Designing a nanobody against a DUF1801 domain

How can a binder grip a surface where greasy aromatic rings, exposed backbone and charged side chains lie side by side? Covering the rings keeps water off them, but any polar group buried along the way needs a new partner. This is the problem posed by our target, a DUF1801 domain-containing protein from Micrococcales.

Target sequence: MTAADTPAAATPGTVDEYVAGFPDDVRPVLEQVRDALRRALPGAEEKIRYGMPALMFADRYGIHFAGWKKHVGLYPVGELEPDLEVEVAPHRAKKDTLQFFYRDDVPYELIERVARSLAQRHTG

Starting nanobody: QVQLQESGGGLVQPGGSLRLSCAASGSIDDFNSVGWYRQPPGKQREWVATIYYFGMTQYADSVKGRFAISRDNAKNTVYLQMNDLKPEDTAVYYCNAGIEMEESWGQGTQVTVSS

Computed backbone of the complex, before any changes:
Amino acid sequence: MTAADTPAAATPGTVDEYVAGFPDDVRPVLEQVRDALRRALPGAEEKIRYGMPALMFADRYGIHFAGWKKHVGLYPVGELEPDLEVEVAPHRAKKDTLQFFYRDDVPYELIERVARSLAQRHTG
Amino acid sequence: QVQLQESGGGLVQPGGSLRLSCAASGSIDDFNSVGWYRQPPGKQREWVATIYYFGMTQYADSVKGRFAISRDNAKNTVYLQMNDLKPEDTAVYYCNAGIEMEESWGQGTQVTVSS
Repeated sequence: MTAADTPAAATPGTVDEYVAGFPDDVRPVLEQVRDALRRALPGAEEKIRYGMPALMFADRYGIHFAGWKKHVGLYPVGELEPDLEVEVAPHRAKKDTLQFFYRDDVPYELIERVARSLAQRHTG
Repeated sequence: QVQLQESGGGLVQPGGSLRLSCAASGSIDDFNSVGWYRQPPGKQREWVATIYYFGMTQYADSVKGRFAISRDNAKNTVYLQMNDLKPEDTAVYYCNAGIEMEESWGQGTQVTVSS
């Protein structure tokens, strides 16, 4: 059983409910990450997958974000085109993970461009 | 990868209580979520309850007010307290964890509610 084939509708909670449960100092960051993803993926279905928000941009592909104690994570972000890869390099934590720490200025415009790039790869 | 093991199932009379445990083989501090699902005899698996990283909980309508999910990070364990059990709660109960872009499932524990 692969992660890509697991039913995403197993958790009926909403992305609104997920974000609303965060502390006041984190919630605006999550909303702005969500907004950046919405701008990159207009009309994308939003749902909870793997216990975190996802915006879907193909039958079973999505970009996910999750709030943590000190950062927001973005998943999965595989290898990107060279120019964009240079920009995301400071944010890479694992091979397919980007981390954006709350105490830094979170680069919402970069996040939007990453999401747009990933969507183009899976839709053509 | 993290392994999950459910325990605490059994036979109980209607109106009774059980507490299920989901023990993880490693730290649960950084799990996105832990959830409980159940599969009644001859039916599809259905969602029961979820606890998220920051401690938010959600419940299926059929169990609200009777079931409570909680976690103990020091013991790497998530619990499902089931009160006022009914025959329709009879099922194999599975825990599920979201860990980054992966899922793990336990093997299940049987709960039977019968006179």

The structures are computed, and every effect on binding is a judgement drawn from a predicted interface, with nothing measured. Numbering runs sequentially along each chain and follows no antibody scheme.

Initially, the binder's CDR1 loop meets the target around Tyr50, Gly51 and Trp68. CDR2 reaches from target Glu17 and Phe22 across to Trp68, while CDR3 covers a largely aromatic patch and pairs with target Lys94. All substitutions are in the binder, and each trial is built on and compared with the running best, beginning with the starting nanobody.

Q: What happens with F31S and S33V in CDR1?

A: Predicted affinity decreases. Val33 rests against target Gly51, but Ser31 gives up the phenylalanine's faint touch on target Trp68. Binder Tyr53 gains backbone hydrogen bonds, while binder Asn32 and Phe54 lose packing. Either substitution could be responsible.

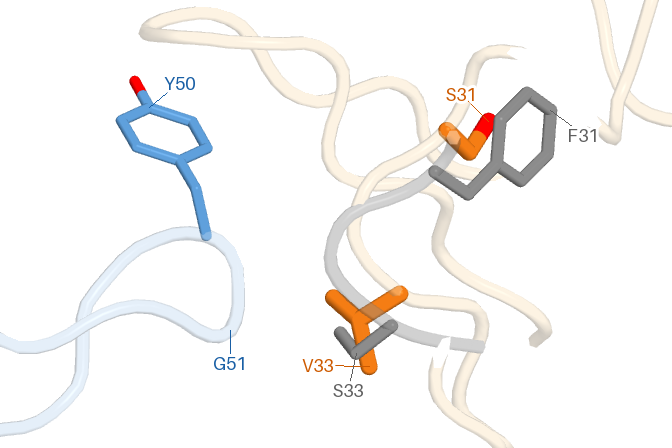
S33V and F31S near target Tyr50 and Gly51, with old side chains in gray, new ones in orange and target residues in blue. Throughout, dashed lines are the polar contacts of just the one model drawn; the text goes by what most predictions agree on, which may be fewer bonds.

Q: What does F31L do by itself?

A: It lowers predicted affinity. Leucine grazes target Trp68 just as phenylalanine does, yet binder Asn32 leaves target Gly51, and binder Phe54 shifts from target Pro23 and Trp68 toward Tyr18 and Gly21. The ring at 31 may help position its neighbors.

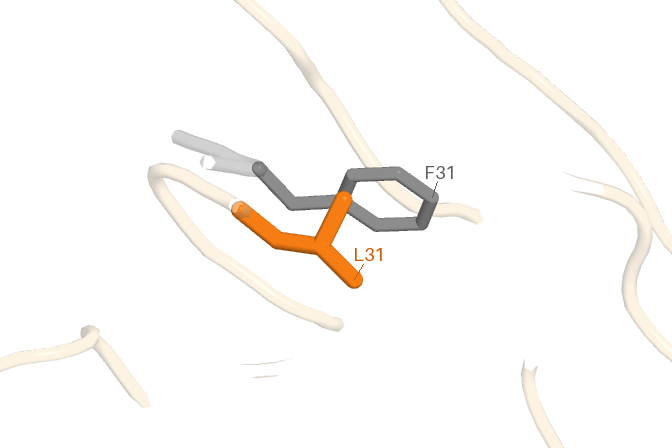
F31L, with no target residue near enough to draw.

Q: How about F54Y in CDR2 with G98L in CDR3?

A: Predicted affinity falls sharply, and the binder cannot be placed reliably. Binder Phe54 lies against target Phe22, Pro23 and Trp68, while binder Gly98 just brushes target Tyr50. An added hydroxyl or the loss of a flexible glycine could be costly, but there are no dependable new contacts to tell us.

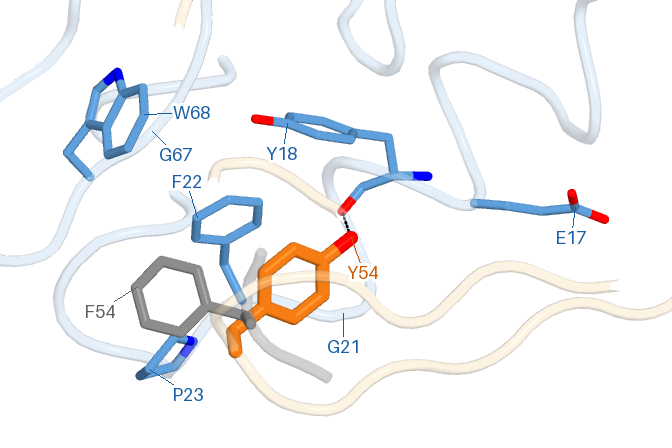
F54Y among target Tyr18, Gly21, Phe22, Pro23 and Trp68.

Q: What comes of S33G in CDR1 and E100T in CDR3?

A: There is a large decrease in predicted affinity, with no trustworthy pose. Threonine cannot reproduce the salt bridge from binder Glu100 to target Lys94, and glycine may loosen CDR1. Both are plausible costs.

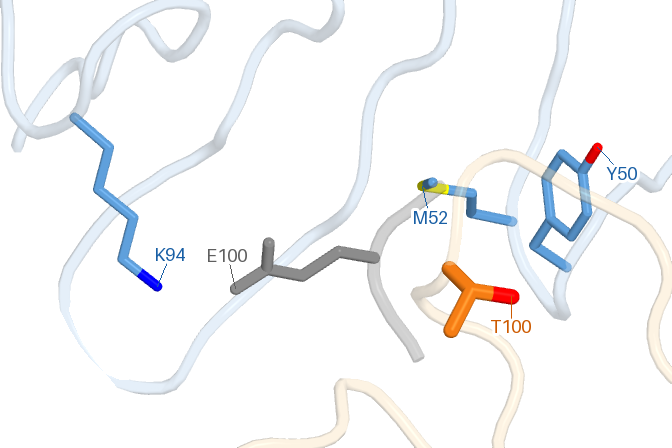
E100T beside target Tyr50, Met52 and Lys94.

Q: What if N32F and M101F put rings into CDR1 and CDR3?

A: Predicted affinity drops steeply, and the pose becomes uncertain. Phenylalanine cannot make the side-chain hydrogen bond that asparagine offers the backbone of target Tyr50. At 101, a rigid ring may fit less easily than methionine against target Tyr50, Met52, His64, Tyr75 and Pro76.

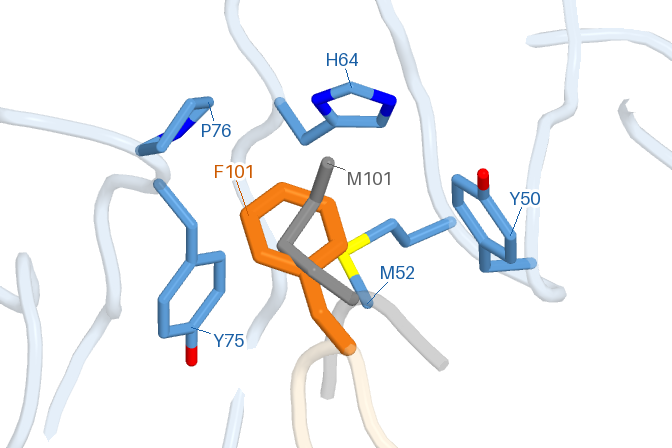
M101F with target Tyr50, Met52, His64, Tyr75 and Pro76.

Q: How does the design respond to D30E in CDR1 and Y52D in CDR2?

A: Its predicted affinity decreases greatly, and no convincing complex emerges. Binder Asp30 hardly reaches target Trp68, whereas binder Tyr52 packs against target Tyr18 and Gly51. Swapping that ring for a short, charged group seems the likelier cause, though the trial does not isolate it.

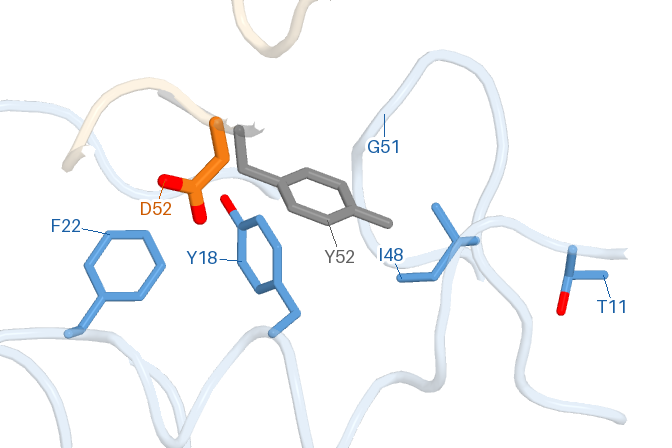
Y52D near target Thr11, Tyr18, Phe22, Ile48 and Gly51.

Q: What is the effect of N32D together with G98L?

A: Predicted affinity is far lower, without a reliable pose. Aspartate matches asparagine in size but lacks its hydrogen-bond donor, which may matter beside the backbone of target Tyr50. G98L also featured in an earlier steep decrease, so the cause stays open.

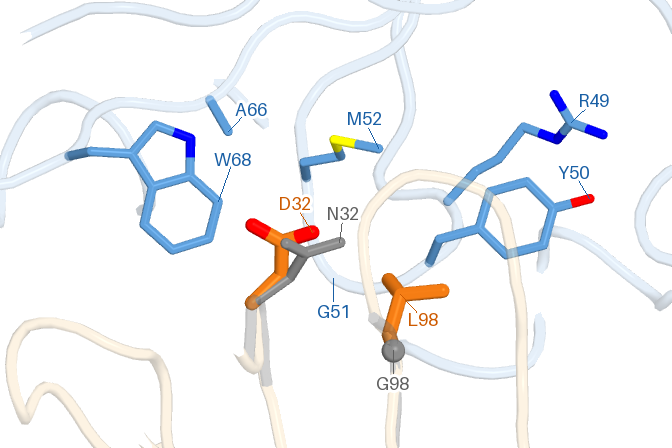
N32D and G98L, overlaid on the earlier design's pose, near target Tyr50, Gly51, Met52 and Trp68.

Q: What do F31W and S33D do in CDR1?

A: They bring a large fall in predicted affinity and leave the binder's placement in doubt. Both original residues touch the target only lightly, so lost contacts explain little. A larger ring might distort the loop, or a charge might sit poorly by target Tyr50 and Gly51.

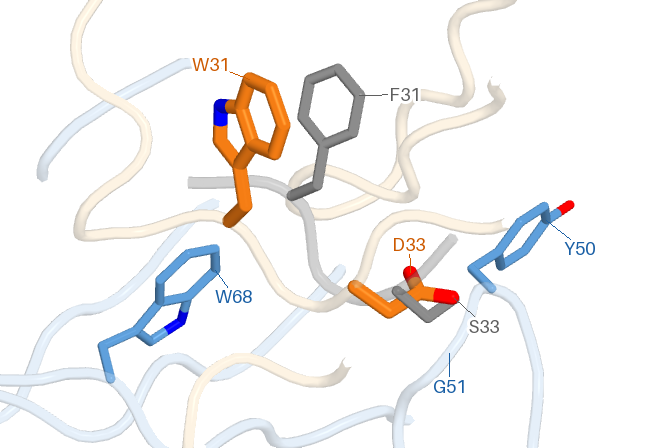
S33D and F31W alongside target Tyr50, Gly51 and Trp68.

Q: What follows from Q58K in CDR2 and M101V in CDR3?

A: Predicted affinity increases, and this pair becomes the running best. Glutamine's hydrogen bond to target Glu17 gives way to a salt bridge from Lys58, which also rests on target Gly13. Val101 lets go of target Met52 but keeps the rest of the aromatic patch. Binder Tyr52 and Glu100 gain hydrogen bonds to the backbone of target Pro12 and to Thr97, respectively. Charge pairing and a compact fit may both contribute.

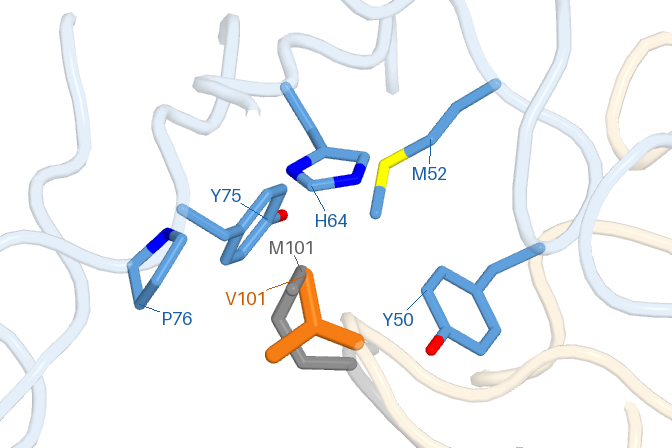
M101V against target Tyr50, Met52, His64, Tyr75 and Pro76.

Q: What results from M56Q in CDR2 with V101Y?

A: The pair decreases predicted affinity. Gln56 reaches target Gly21, where methionine only skims Glu17 and Tyr18, and Tyr101 touches the same residues as valine. However, binder Lys58 slips off target Gly13, and binder Glu100 loses its bond to target Thr97. The larger ring may displace its neighbors.

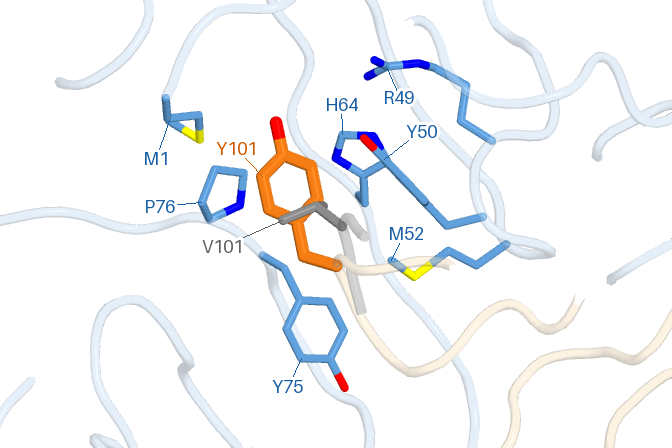
V101Y near target Tyr50, Met52, His64, Tyr75 and Pro76.

Q: What about N32F paired with M56I?

A: Predicted affinity decreases heavily, and the complex has no dependable arrangement. Binder Met56 has little contact to lose, while Asn32 bonds to the backbone of target Tyr50. Suspicion falls on N32F, which now appears in two steep decreases, though never alone.

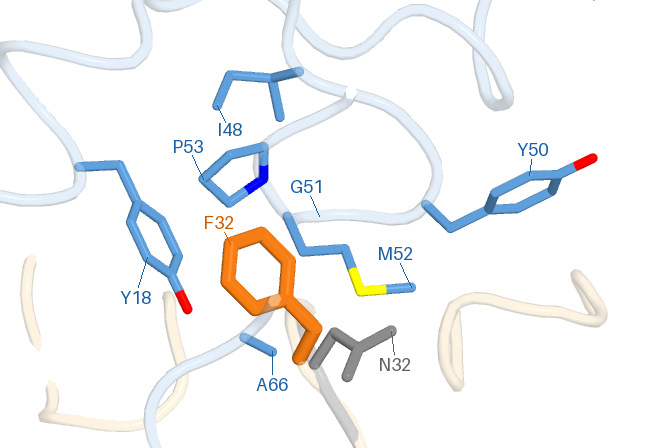
N32F, overlaid on the earlier design's pose, near target Tyr50, Gly51, Met52 and Ala66.

Q: What happens when Y53N and F54H change adjacent CDR2 residues?

A: Predicted affinity rises, and both substitutions join the running best. Asn53 still lies against target Trp68, with its backbone hydrogen bond going to Gly67 instead of Lys69. His54 keeps phenylalanine's packing on target Tyr18, Gly21 and Phe22 and adds a hydrogen bond to the Tyr18 backbone. A ring with its own polar atoms appears well suited to this mixed surface.

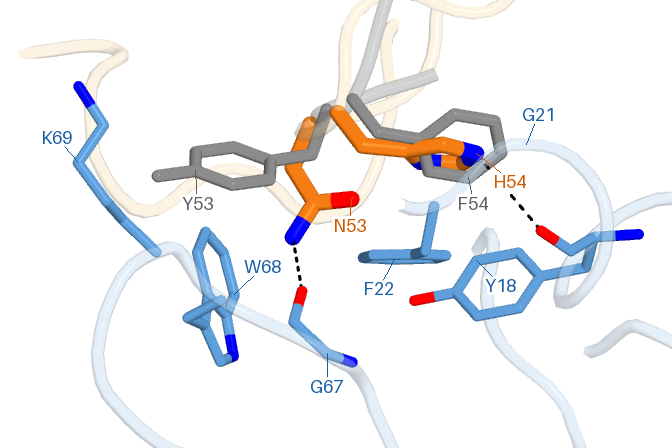
F54H and Y53N with target Tyr18, Gly21, Phe22, Gly67, Trp68 and Lys69.

Q: How do H54F and V101L compare with that design?

A: Predicted affinity goes down. Phe54 preserves the packing but forfeits the bond to the target Tyr18 backbone. Leu101 trades target Ala3 for Met52, and binder Glu100 loses hold of target Tyr75 and Thr97. This fits a preference for histidine at 54, valine at 101, or both.

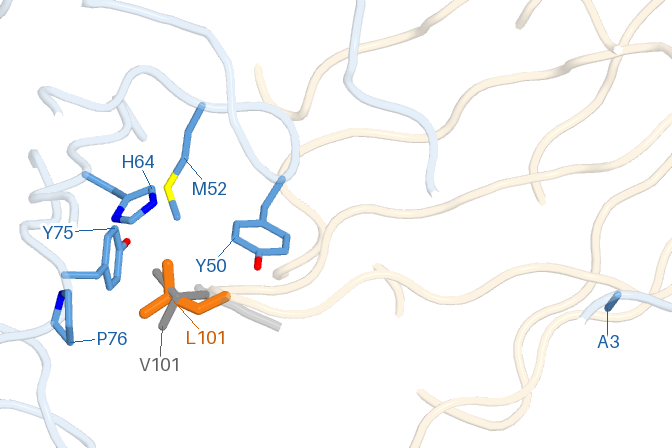
V101L beside target Ala3, Tyr50, Met52, His64, Tyr75 and Pro76.

Q: What do we get from N32S in CDR1 and E103Q in CDR3?

A: Predicted affinity is essentially unchanged, so the running best stands. Ser32 reproduces asparagine's bond to the target Tyr50 backbone and its packing on Gly51 and Met52, suggesting that another small, neutral donor can serve. Gln103 exchanges glutamate's contacts with target Ala8 and Ala9 for packing on Tyr50.

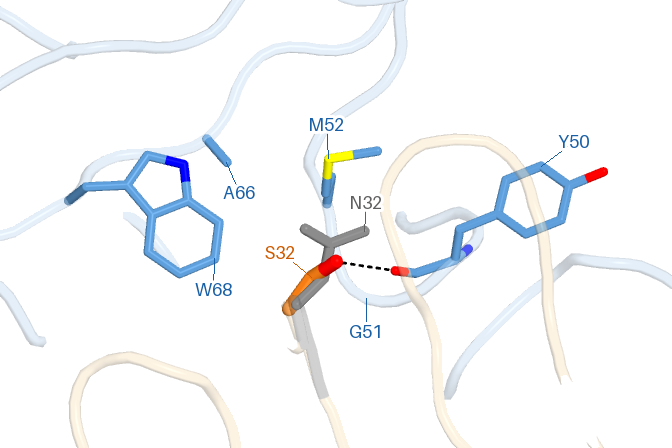
N32S with target Tyr50, Gly51, Met52, Ala66 and Trp68.

Q: How does F31Y fare with E103H?

A: Predicted affinity decreases. Tyr31 still only grazes target Trp68. His103 keeps the bond to the target Ala9 backbone and moves its packing from Ala8 to Tyr50, while binder Trp105 loses touch with Ala9. These contacts give no clear reason for the decline.

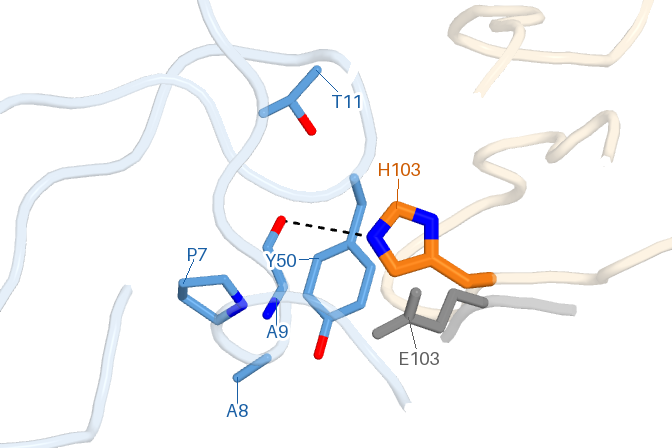
E103H near target Pro7, Ala8, Ala9, Thr11 and Tyr50.

Q: What changes with S33P and G98Y?

A: The result is lower predicted affinity. Pro33 settles on target Gly51, and Tyr98 packs on target Tyr50 and Gly51 while bonding to the Ala9 backbone. Binder Asn32, however, abandons the Tyr50 backbone for target Gly67 and Trp68. The new contacts apparently fail to make up for that displacement.

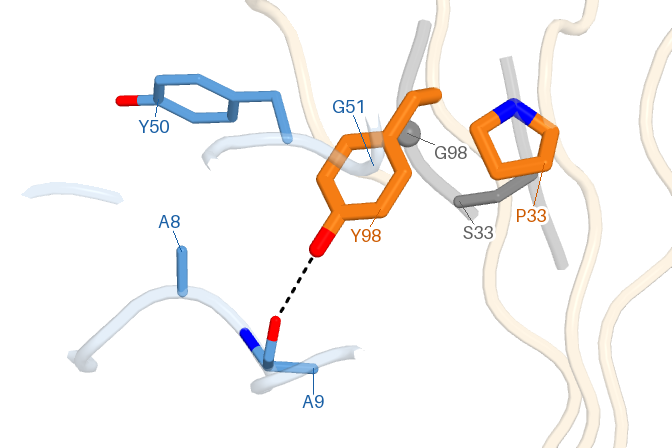
G98Y and S33P beside target Ala8, Ala9, Tyr50 and Gly51.

Q: What does N32R do alone?

A: It cuts predicted affinity sharply and leaves no credible pose. Arginine can donate hydrogen bonds, but it is probably too long and charged for the spot asparagine occupies against target Tyr50, Gly51 and Met52.

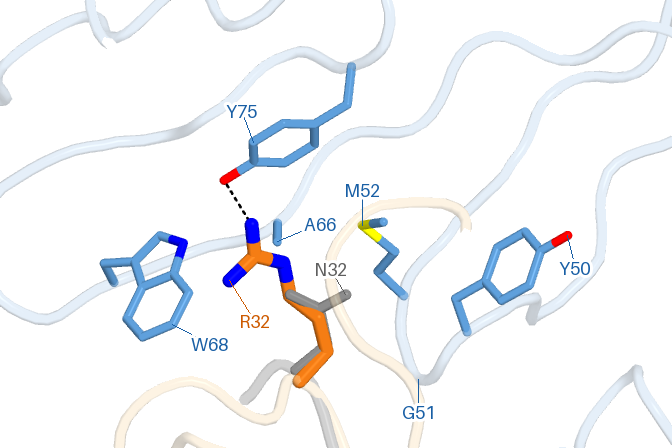
N32R among target Tyr50, Gly51, Met52, Ala66, Trp68 and Tyr75.

Q: What does E103I do alone?

A: It increases predicted affinity and enters the running best. Isoleucine gives up target Ala8 and the bond to the Ala9 backbone to pack on Tyr50. Binder Tyr52 and Met56 also gain packing, on target Thr11 and Tyr18 respectively. Glutamine and histidine at 103 reach Tyr50 too, without a gain in their paired trials, so the benefit may lie in covering the ring with a nonpolar group.

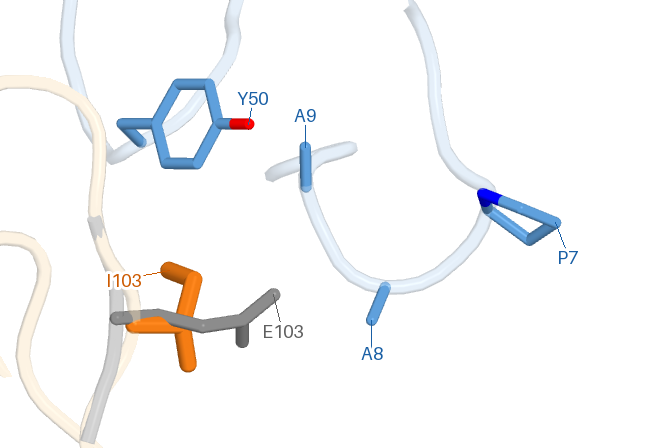
E103I with target Pro7, Ala8, Ala9 and Tyr50.

Q: What does N32I do alone?

A: Predicted affinity decreases by a large margin. Ile32 packs on target Gly51, Met52 and Trp68 but loses the bond to the Tyr50 backbone. Binder Ser33 takes that bond over, while binder His54 loses its own to target Tyr18. Extra packing here seems a poor substitute for a well-placed donor.

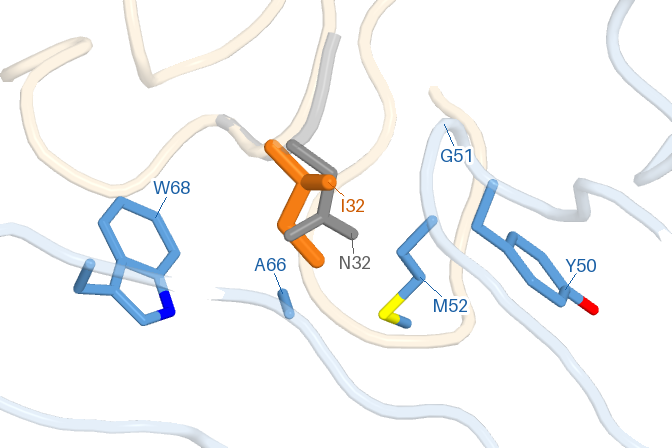
N32I near target Tyr50, Gly51, Met52, Ala66 and Trp68.

The overall best design carries Y53N, F54H, Q58K, M101V and E103I. Its predicted affinity is far higher than the starting nanobody's, and its interface is modelled with confidence.

Final sequence: QVQLQESGGGLVQPGGSLRLSCAASGSIDDFNSVGWYRQPPGKQREWVATIYNHGMTKYADSVKGRFAISRDNAKNTVYLQMNDLKPEDTAVYYCNAGIEVEISWGQGTQVTVSS

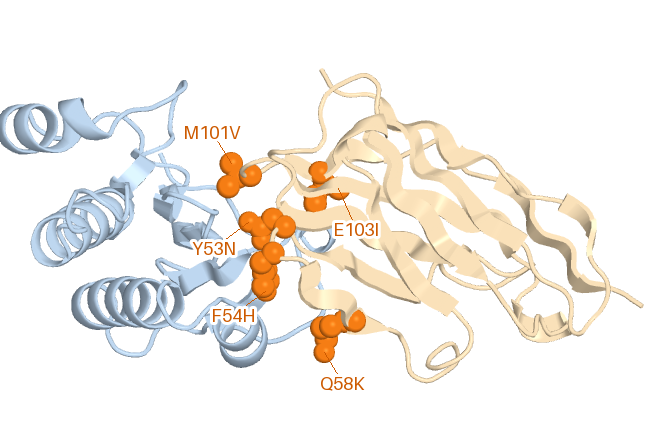
The whole final complex, with the target in pale blue, the binder in pale orange and side chains that differ from the start as orange spheres.

For this target, the predictions favor a small, neutral hydrogen-bond donor at binder position 32, asparagine or perhaps serine, facing the target Tyr50 backbone. In CDR2 they favor Tyr52 against target Tyr18 and Gly51, with Asn53 and His54 combining packing and backbone bonds at target Gly67, Trp68 and Tyr18. In CDR3 they favor compact, nonpolar Val101 on the patch formed by target Tyr50, His64, Tyr75 and Pro76, with Ile103 also covering Tyr50. Opposite charges complete the modelled interface: binder Lys58 meets target Glu17, and binder Asp30 and Glu100 meet target Lys94.

The predictions disfavor bulky, nonpolar or charged residues at binder position 32, and replacing Phe31 despite its slight contact. More tentatively, since the evidence comes from paired substitutions, they argue against changing binder Ser33, Tyr52, Gly98 or Glu100, or enlarging Val101.